Designing a nanobody against a hemerythrin domain protein

A helical surface crowded with charges poses an awkward chemical problem. Its acidic and basic side chains are already well served by water, so a binder must replace the hydration it removes, avoid pairing like charges, and cover the few nonpolar patches between them. Such was the site on the hemerythrin HHE cation binding domain protein from Chrysiogenaceae. All structures and outcomes here were computed, and none was measured.

Target sequence: MALIQELIHDHKELFCLLDEVRQLGVGNETGRQKLMGAKKALLAHLEKEDRHLYPKLEQASRQDPRLGKIYSSFASEMDEISRFAVAFFEHPWEEKNRLDFARDFGKLYATLRQRISREESILYREFEKLST

Starting nanobody: QVQLQESGGGLVQAGGSLRLSCAVSGITVSDARFYWYRQAPGKQRELVAIISRGGRTSYADSAKGRFTISRDNTKNTVYLQMDNLKPEDTAVYYCNALGGVELYWGQGTQVTVSS

Numbering ran sequentially along each chain, with no antibody scheme. At the start, binder Arg33 in CDR1 formed salt bridges with target Asp50 and Asp79, and Tyr35 hydrogen-bonded to target Ser82. In CDR2, Arg56 also paired with target Asp79, while the binder's CDR3 laid Leu98, Val101 and Leu103 against the site. Each variant was compared with the reference, the best design up to that point.

With Val101Gly and Leu103Ser in CDR3, predicted binding went up. Val101 had rested on target Ala44, and Leu103 on target Leu43, Val86 and Glu90. Now the Gly101 backbone hydrogen-bonded to target Glu47, and Ser103 to target Glu90. Hydrogen-bond donors probably suited these carboxylates better than hydrocarbon did, although neither edit was isolated. Both were carried forward.

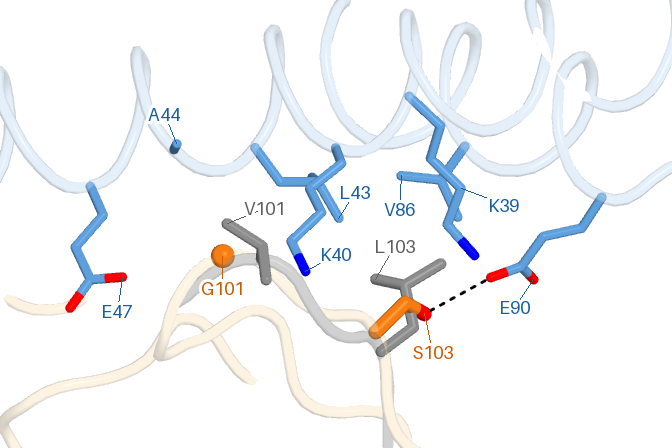
Leu103Ser and Val101Gly near target Leu43, Ala44, Glu47 and Glu90, with old side chains gray, new ones orange and target residues blue. Throughout, dashed lines are the polar contacts of just the one model drawn; some don't hold up in repeat predictions, and the text doesn't count them.

Asp31Asn with Ser103Lys was expected to lower affinity sharply. In CDR1, Asp31 had only grazed target Arg51, while Ser103 had bonded to target Glu90. The variant had no reliable placement, so its contacts could not explain the loss.

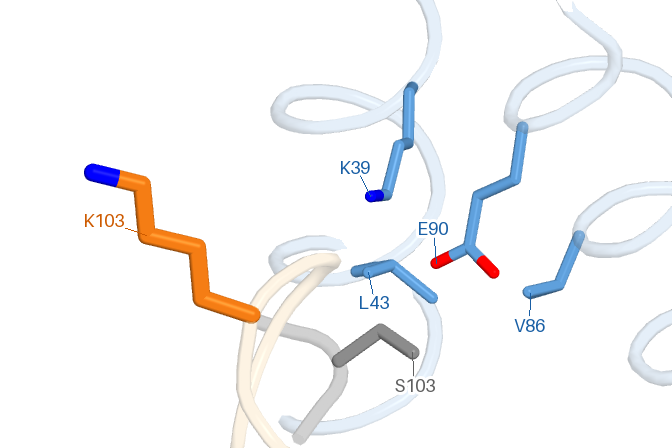
Ser103Lys, laid onto the earlier pose, near target Lys39, Leu43, Val86 and Glu90.

The Arg33His form performed far worse than the reference in prediction, and its position on the target was uncertain. Histidine is shorter than arginine and mostly neutral, so it presumably could not replace the salt bridges to target Asp50 and Asp79.

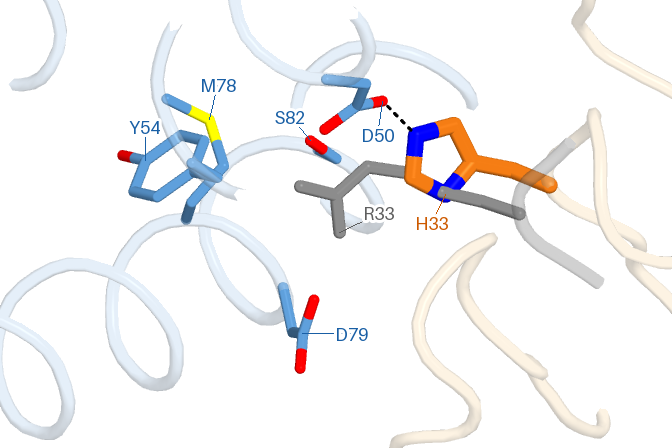
Arg33His near target Asp50, Asp79 and Ser82.

For Arg33Trp with Ser52Asn, the computed result was a large loss, again without a dependable pose. Ser52 in CDR2 had made no steady contact, so suspicion fell on removing the positive charge between the target's two aspartates.

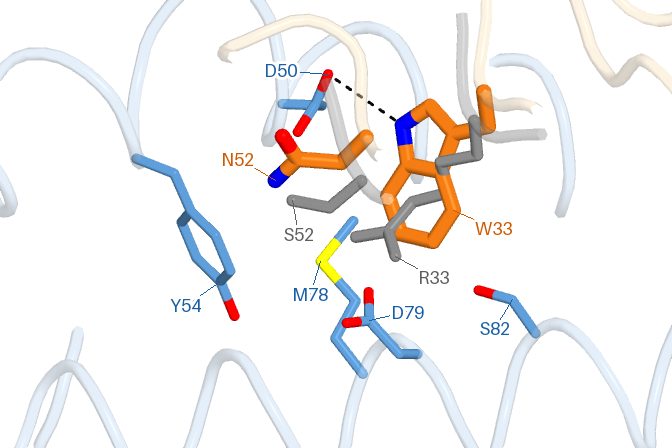
Arg33Trp and Ser52Asn, with target Asp50, Asp79 and Ser82.

With Ser52Thr and Ser58Asn in CDR2, modelled binding rose. Neither serine had engaged the target consistently. Both replacements brushed target Asp79, Asn58 also touched target Ser76, and binder Arg33 gained packing on target Asp50. Slightly larger polar groups may have filled out this edge. The pair entered the reference.

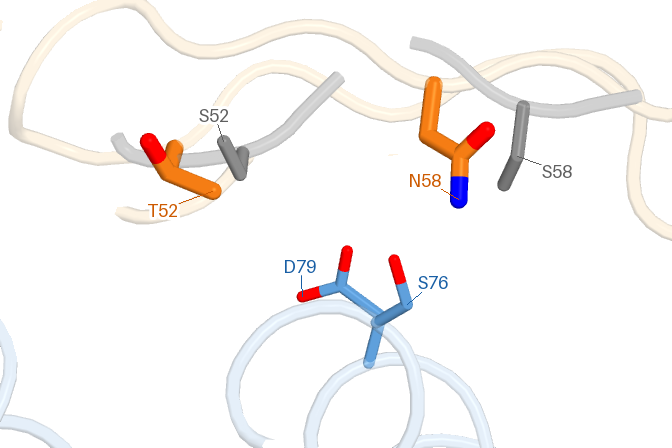
Ser58Asn and Ser52Thr beside target Ser76 and Asp79.

Gly54Pro with Leu98Ser was expected to reduce affinity. Pro54 in CDR2 packed on target Asp50, where glycine had made no lasting contact, while Ser98 kept target Leu43 but gave up the leucine's contact with target Val86. The pose shifted, and binder Arg33 traded its salt bridge to target Asp79 for a hydrogen bond to target Ser82.

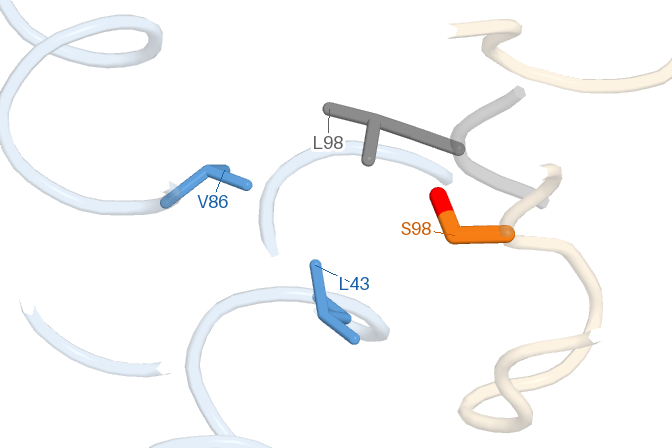
Leu98Ser near target Leu43 and Val86.

The form carrying Gly99Tyr and Gly100Asp in CDR3 was predicted to perform worse than the reference. Tyr99 merely skimmed target Glu47, which glycine had not held. Asp100 preserved the backbone hydrogen bond to that glutamate but brought a negative charge beside it, a likely source of repulsion.

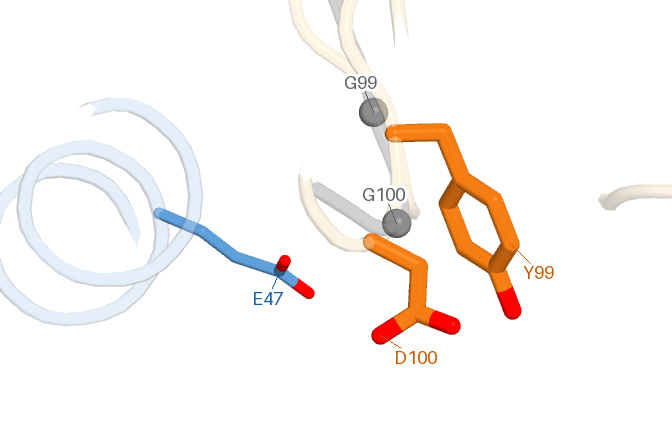
Gly100Asp and Gly99Tyr beside target Glu47.

Leu98Ser with Gly100Asp gave a loss in computed binding. Asp100 again crowded the charge of target Glu47, Ser98 let go of target Val86, and binder Arg33 lost its bridge to target Asp79. Either edit could have been responsible.

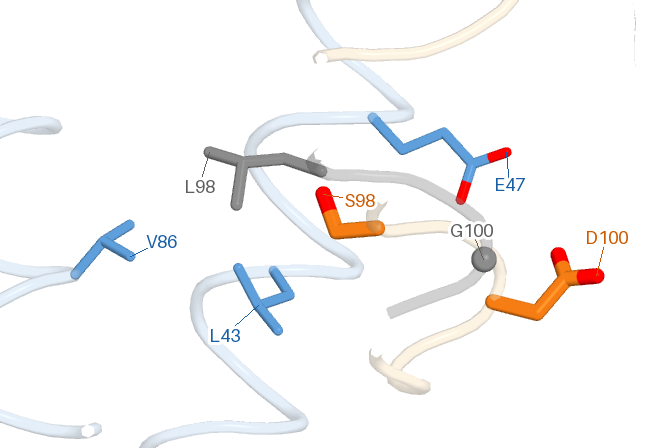
Leu98Ser and Gly100Asp with target Leu43, Glu47 and Val86.

With Tyr35Asn and Arg56Met, predicted binding fell steeply, and no trustworthy pose emerged. Tyr35 had reached target Ser82, and Arg56 had lain on target Ala75 while pairing with target Asp79. A short amide and an uncharged methionine seemed poor substitutes, but their effects could not be separated.

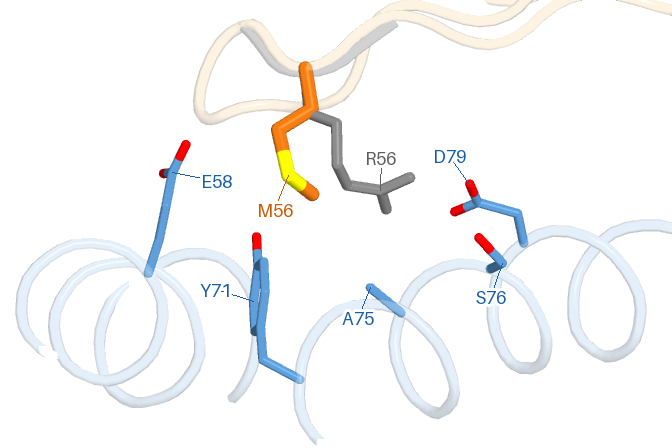
Arg56Met, laid onto the earlier pose, near target Tyr71, Ala75 and Asp79.

Leu98Ser alone was expected to lower affinity. Leucine had covered target Leu43 and Val86, whereas serine scarcely reached the former. Binder Tyr35 also lost its bond to target Ser82, and Arg53 its bridge to target Glu47. In this setting, the leucine apparently helped to seat the interface.

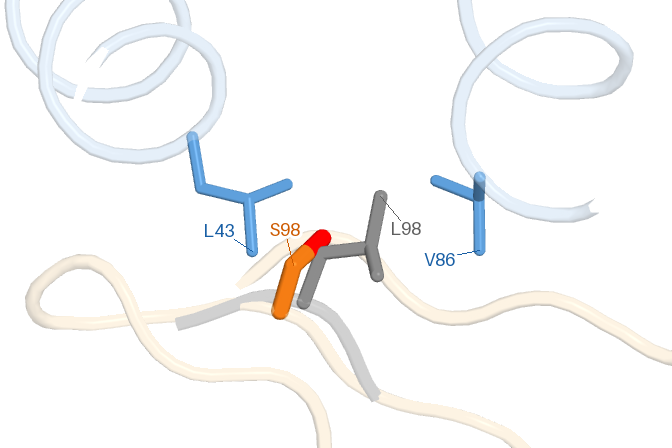
Leu98Ser opposite target Leu43 and Val86.

The Gly99Tyr form performed on a par with the reference in prediction and was not kept. The new ring only grazed target Glu47 and Arg51. Binder Asp31 gained a backbone hydrogen bond to target Arg51 as Tyr35 lost its bond to target Ser82. This neutrality pointed to Gly100Asp as the liability in their earlier pairing.

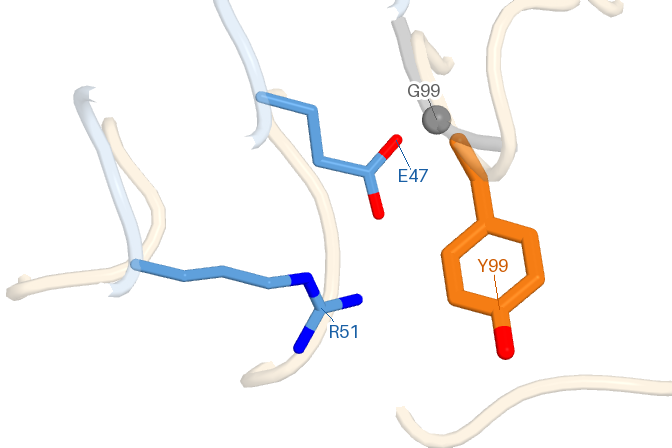
Gly99Tyr near target Glu47 and Arg51.

For Gly101Asp, the computed result was a gain, and the edit was retained. Glycine had touched the nearby helix only lightly, whereas aspartate packed on target Lys40 and formed a salt bridge with it. Neighbouring CDR3 positions thus faced opposite charges: an acid met a lysine from position 101, but a glutamate from position 100.

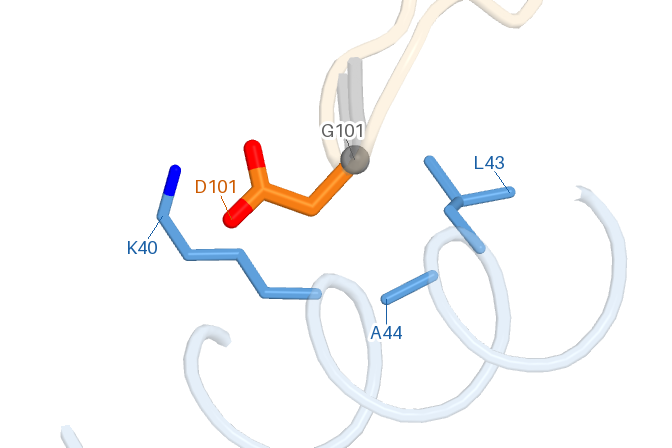
Gly101Asp near target Lys40, Leu43 and Ala44.

With Arg53Ile and Gly99Tyr, predicted binding went up, and both joined the reference. In CDR2, Arg53 had bridged target Glu47 and Asp50, but also sat close to the positive target Arg51. Ile53 packed on target Asp50 and Arg51 without that conflict, while Tyr99 again made only glancing contact. Since Gly99Tyr had been neutral earlier, relief of repulsion at position 53 was the likelier cause, even at the price of two salt bridges.

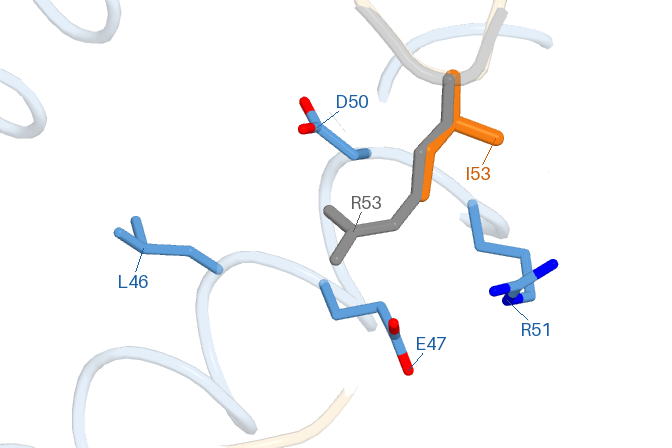
Arg53Ile among target Leu46, Glu47, Asp50 and Arg51.

Arg33Tyr with Ser103His was expected to weaken affinity greatly, and the binder could not be placed with confidence. Rings replaced both the partner of target Asp50 and Asp79 and the small hydroxyl bonded to target Glu90. The loss of charge at position 33 was again a plausible cause.

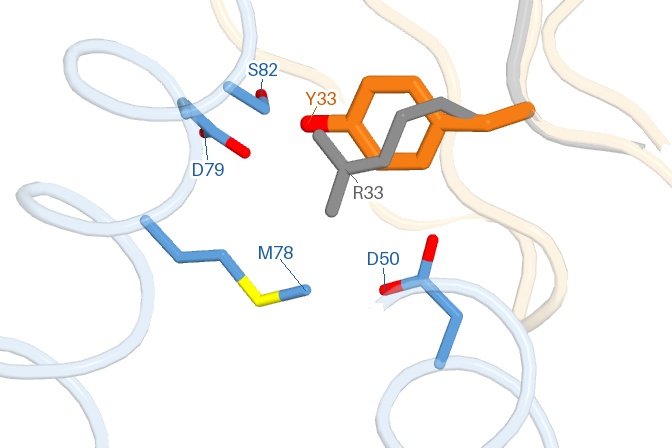
Arg33Tyr, laid onto the earlier pose, near target Asp50, Asp79 and Ser82.

The Asp31Glu and Ser103Thr form performed worse than the reference in the model. Thr103 still bonded to target Glu90. Glu31 kept the backbone bond to target Arg51 but lost the salt bridge that aspartate had by then acquired, and binder Arg56 lost its bond to the backbone of target Ala75. Side-chain length may have mattered even with charge preserved.

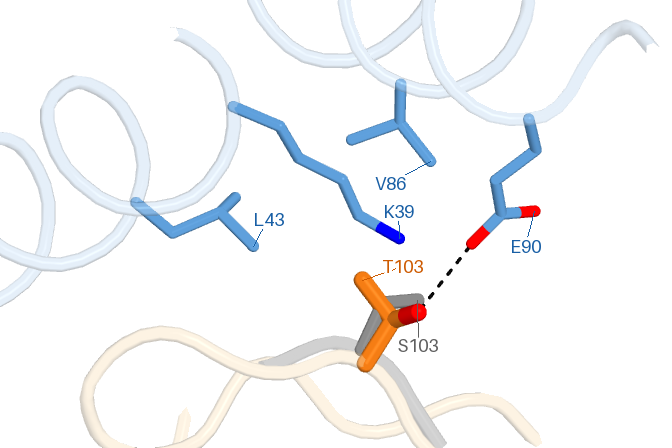
Ser103Thr near target Lys39, Leu43, Val86 and Glu90.

Leu98Ser, made on the current reference, gave a gain in predicted binding and was carried forward. As before, serine left target Val86 and hardly touched target Leu43. Binder Arg33 gained packing on target Leu46 and Asp50 and a hydrogen bond to target Ser82, while losing its bridge to target Asp79. A similar exchange had occurred in losing variants, so the contacts did not fully explain the reversal. The effect apparently depended on the edits accepted in between.

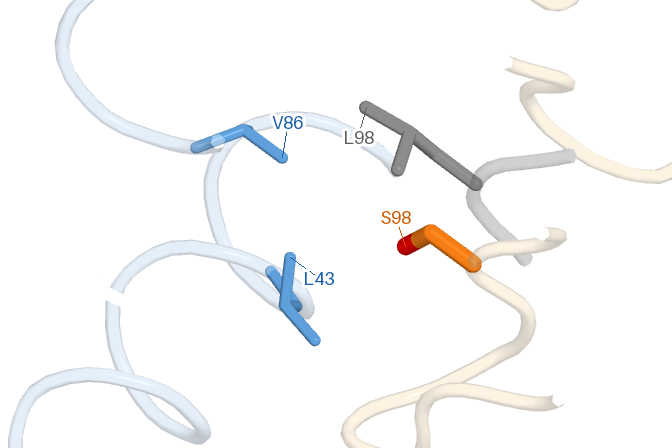
Leu98Ser with target Leu43 and Val86.

With Arg33Trp and Asp101Gly, computed binding dropped sharply. Trp33 packed on target Leu46, Asp50 and Ser82 and hydrogen-bonded to the aspartate, but could form no salt bridge. Gly101 gave up the packing on target Lys40. Both edits removed a charge facing its opposite, and both may have contributed.

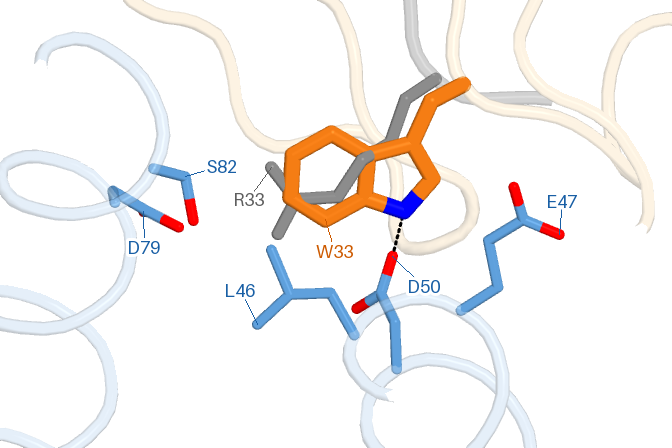
Arg33Trp among target Leu46, Asp50, Asp79 and Ser82.

Arg56Gly with Asp101Glu was expected to lower affinity substantially. Arg56 had packed on target Tyr54, Ala75 and Asp79 and formed a salt bridge with the last, which glycine barely reached. Glu101 rested on target Ala44 instead of Lys40. Neither edit was tested alone, but the arginine's loss removed more of the interface.

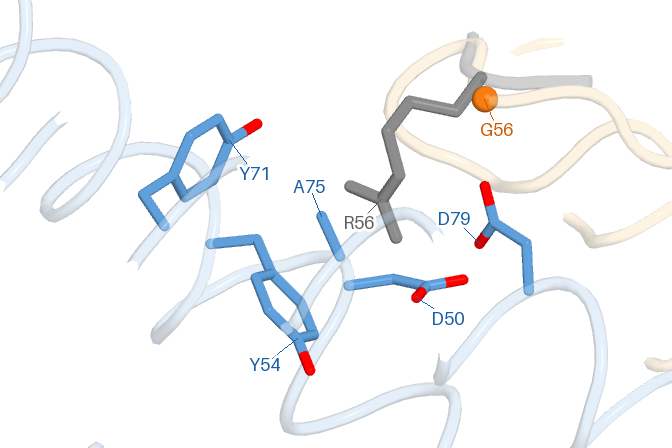
Arg56Gly near target Tyr54, Ala75 and Asp79.

The best design overall carried Ser52Thr, Arg53Ile, Ser58Asn, Leu98Ser, Gly99Tyr, Val101Asp and Leu103Ser. It was predicted to bind far better than the starting nanobody, with a confidently modelled interface.

Final nanobody: QVQLQESGGGLVQAGGSLRLSCAVSGITVSDARFYWYRQAPGKQRELVAIITIGGRTNYADSAKGRFTISRDNTKNTVYLQMDNLKPEDTAVYYCNASYGDESYWGQGTQVTVSS

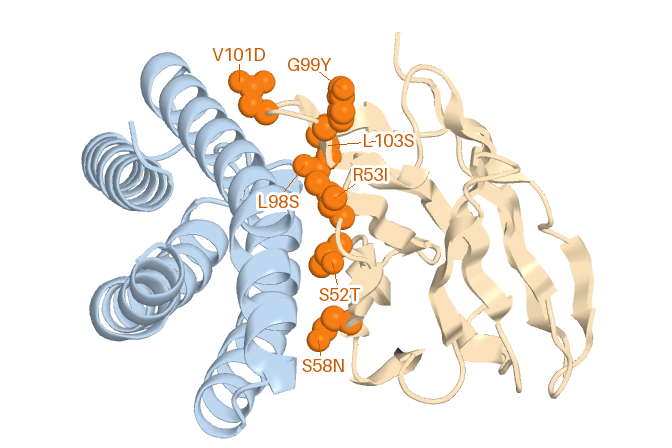
The final complex, with the target pale blue, the binder pale orange and side chains that differ from the start as orange spheres.

The predictions favored arginine at binder positions 33 and 56, facing target Asp50 and Asp79. Every variant lacking either fared far worse, although only Arg33His was tested alone. They also favored aspartate at 31 and 101, near target Arg51 and Lys40, a nonpolar isoleucine at 53, and a small serine at 103 bonded to target Glu90. Binder Tyr35, finally packed on target Val86, and the polar pair Thr52 and Asn58 supported this arrangement, while serine at 98 helped only in the later background. The predictions argued against rings at 33, an acid at 100 beside target Glu47, a positive charge at 53 beside target Arg51 and, less certainly, larger side chains at 103.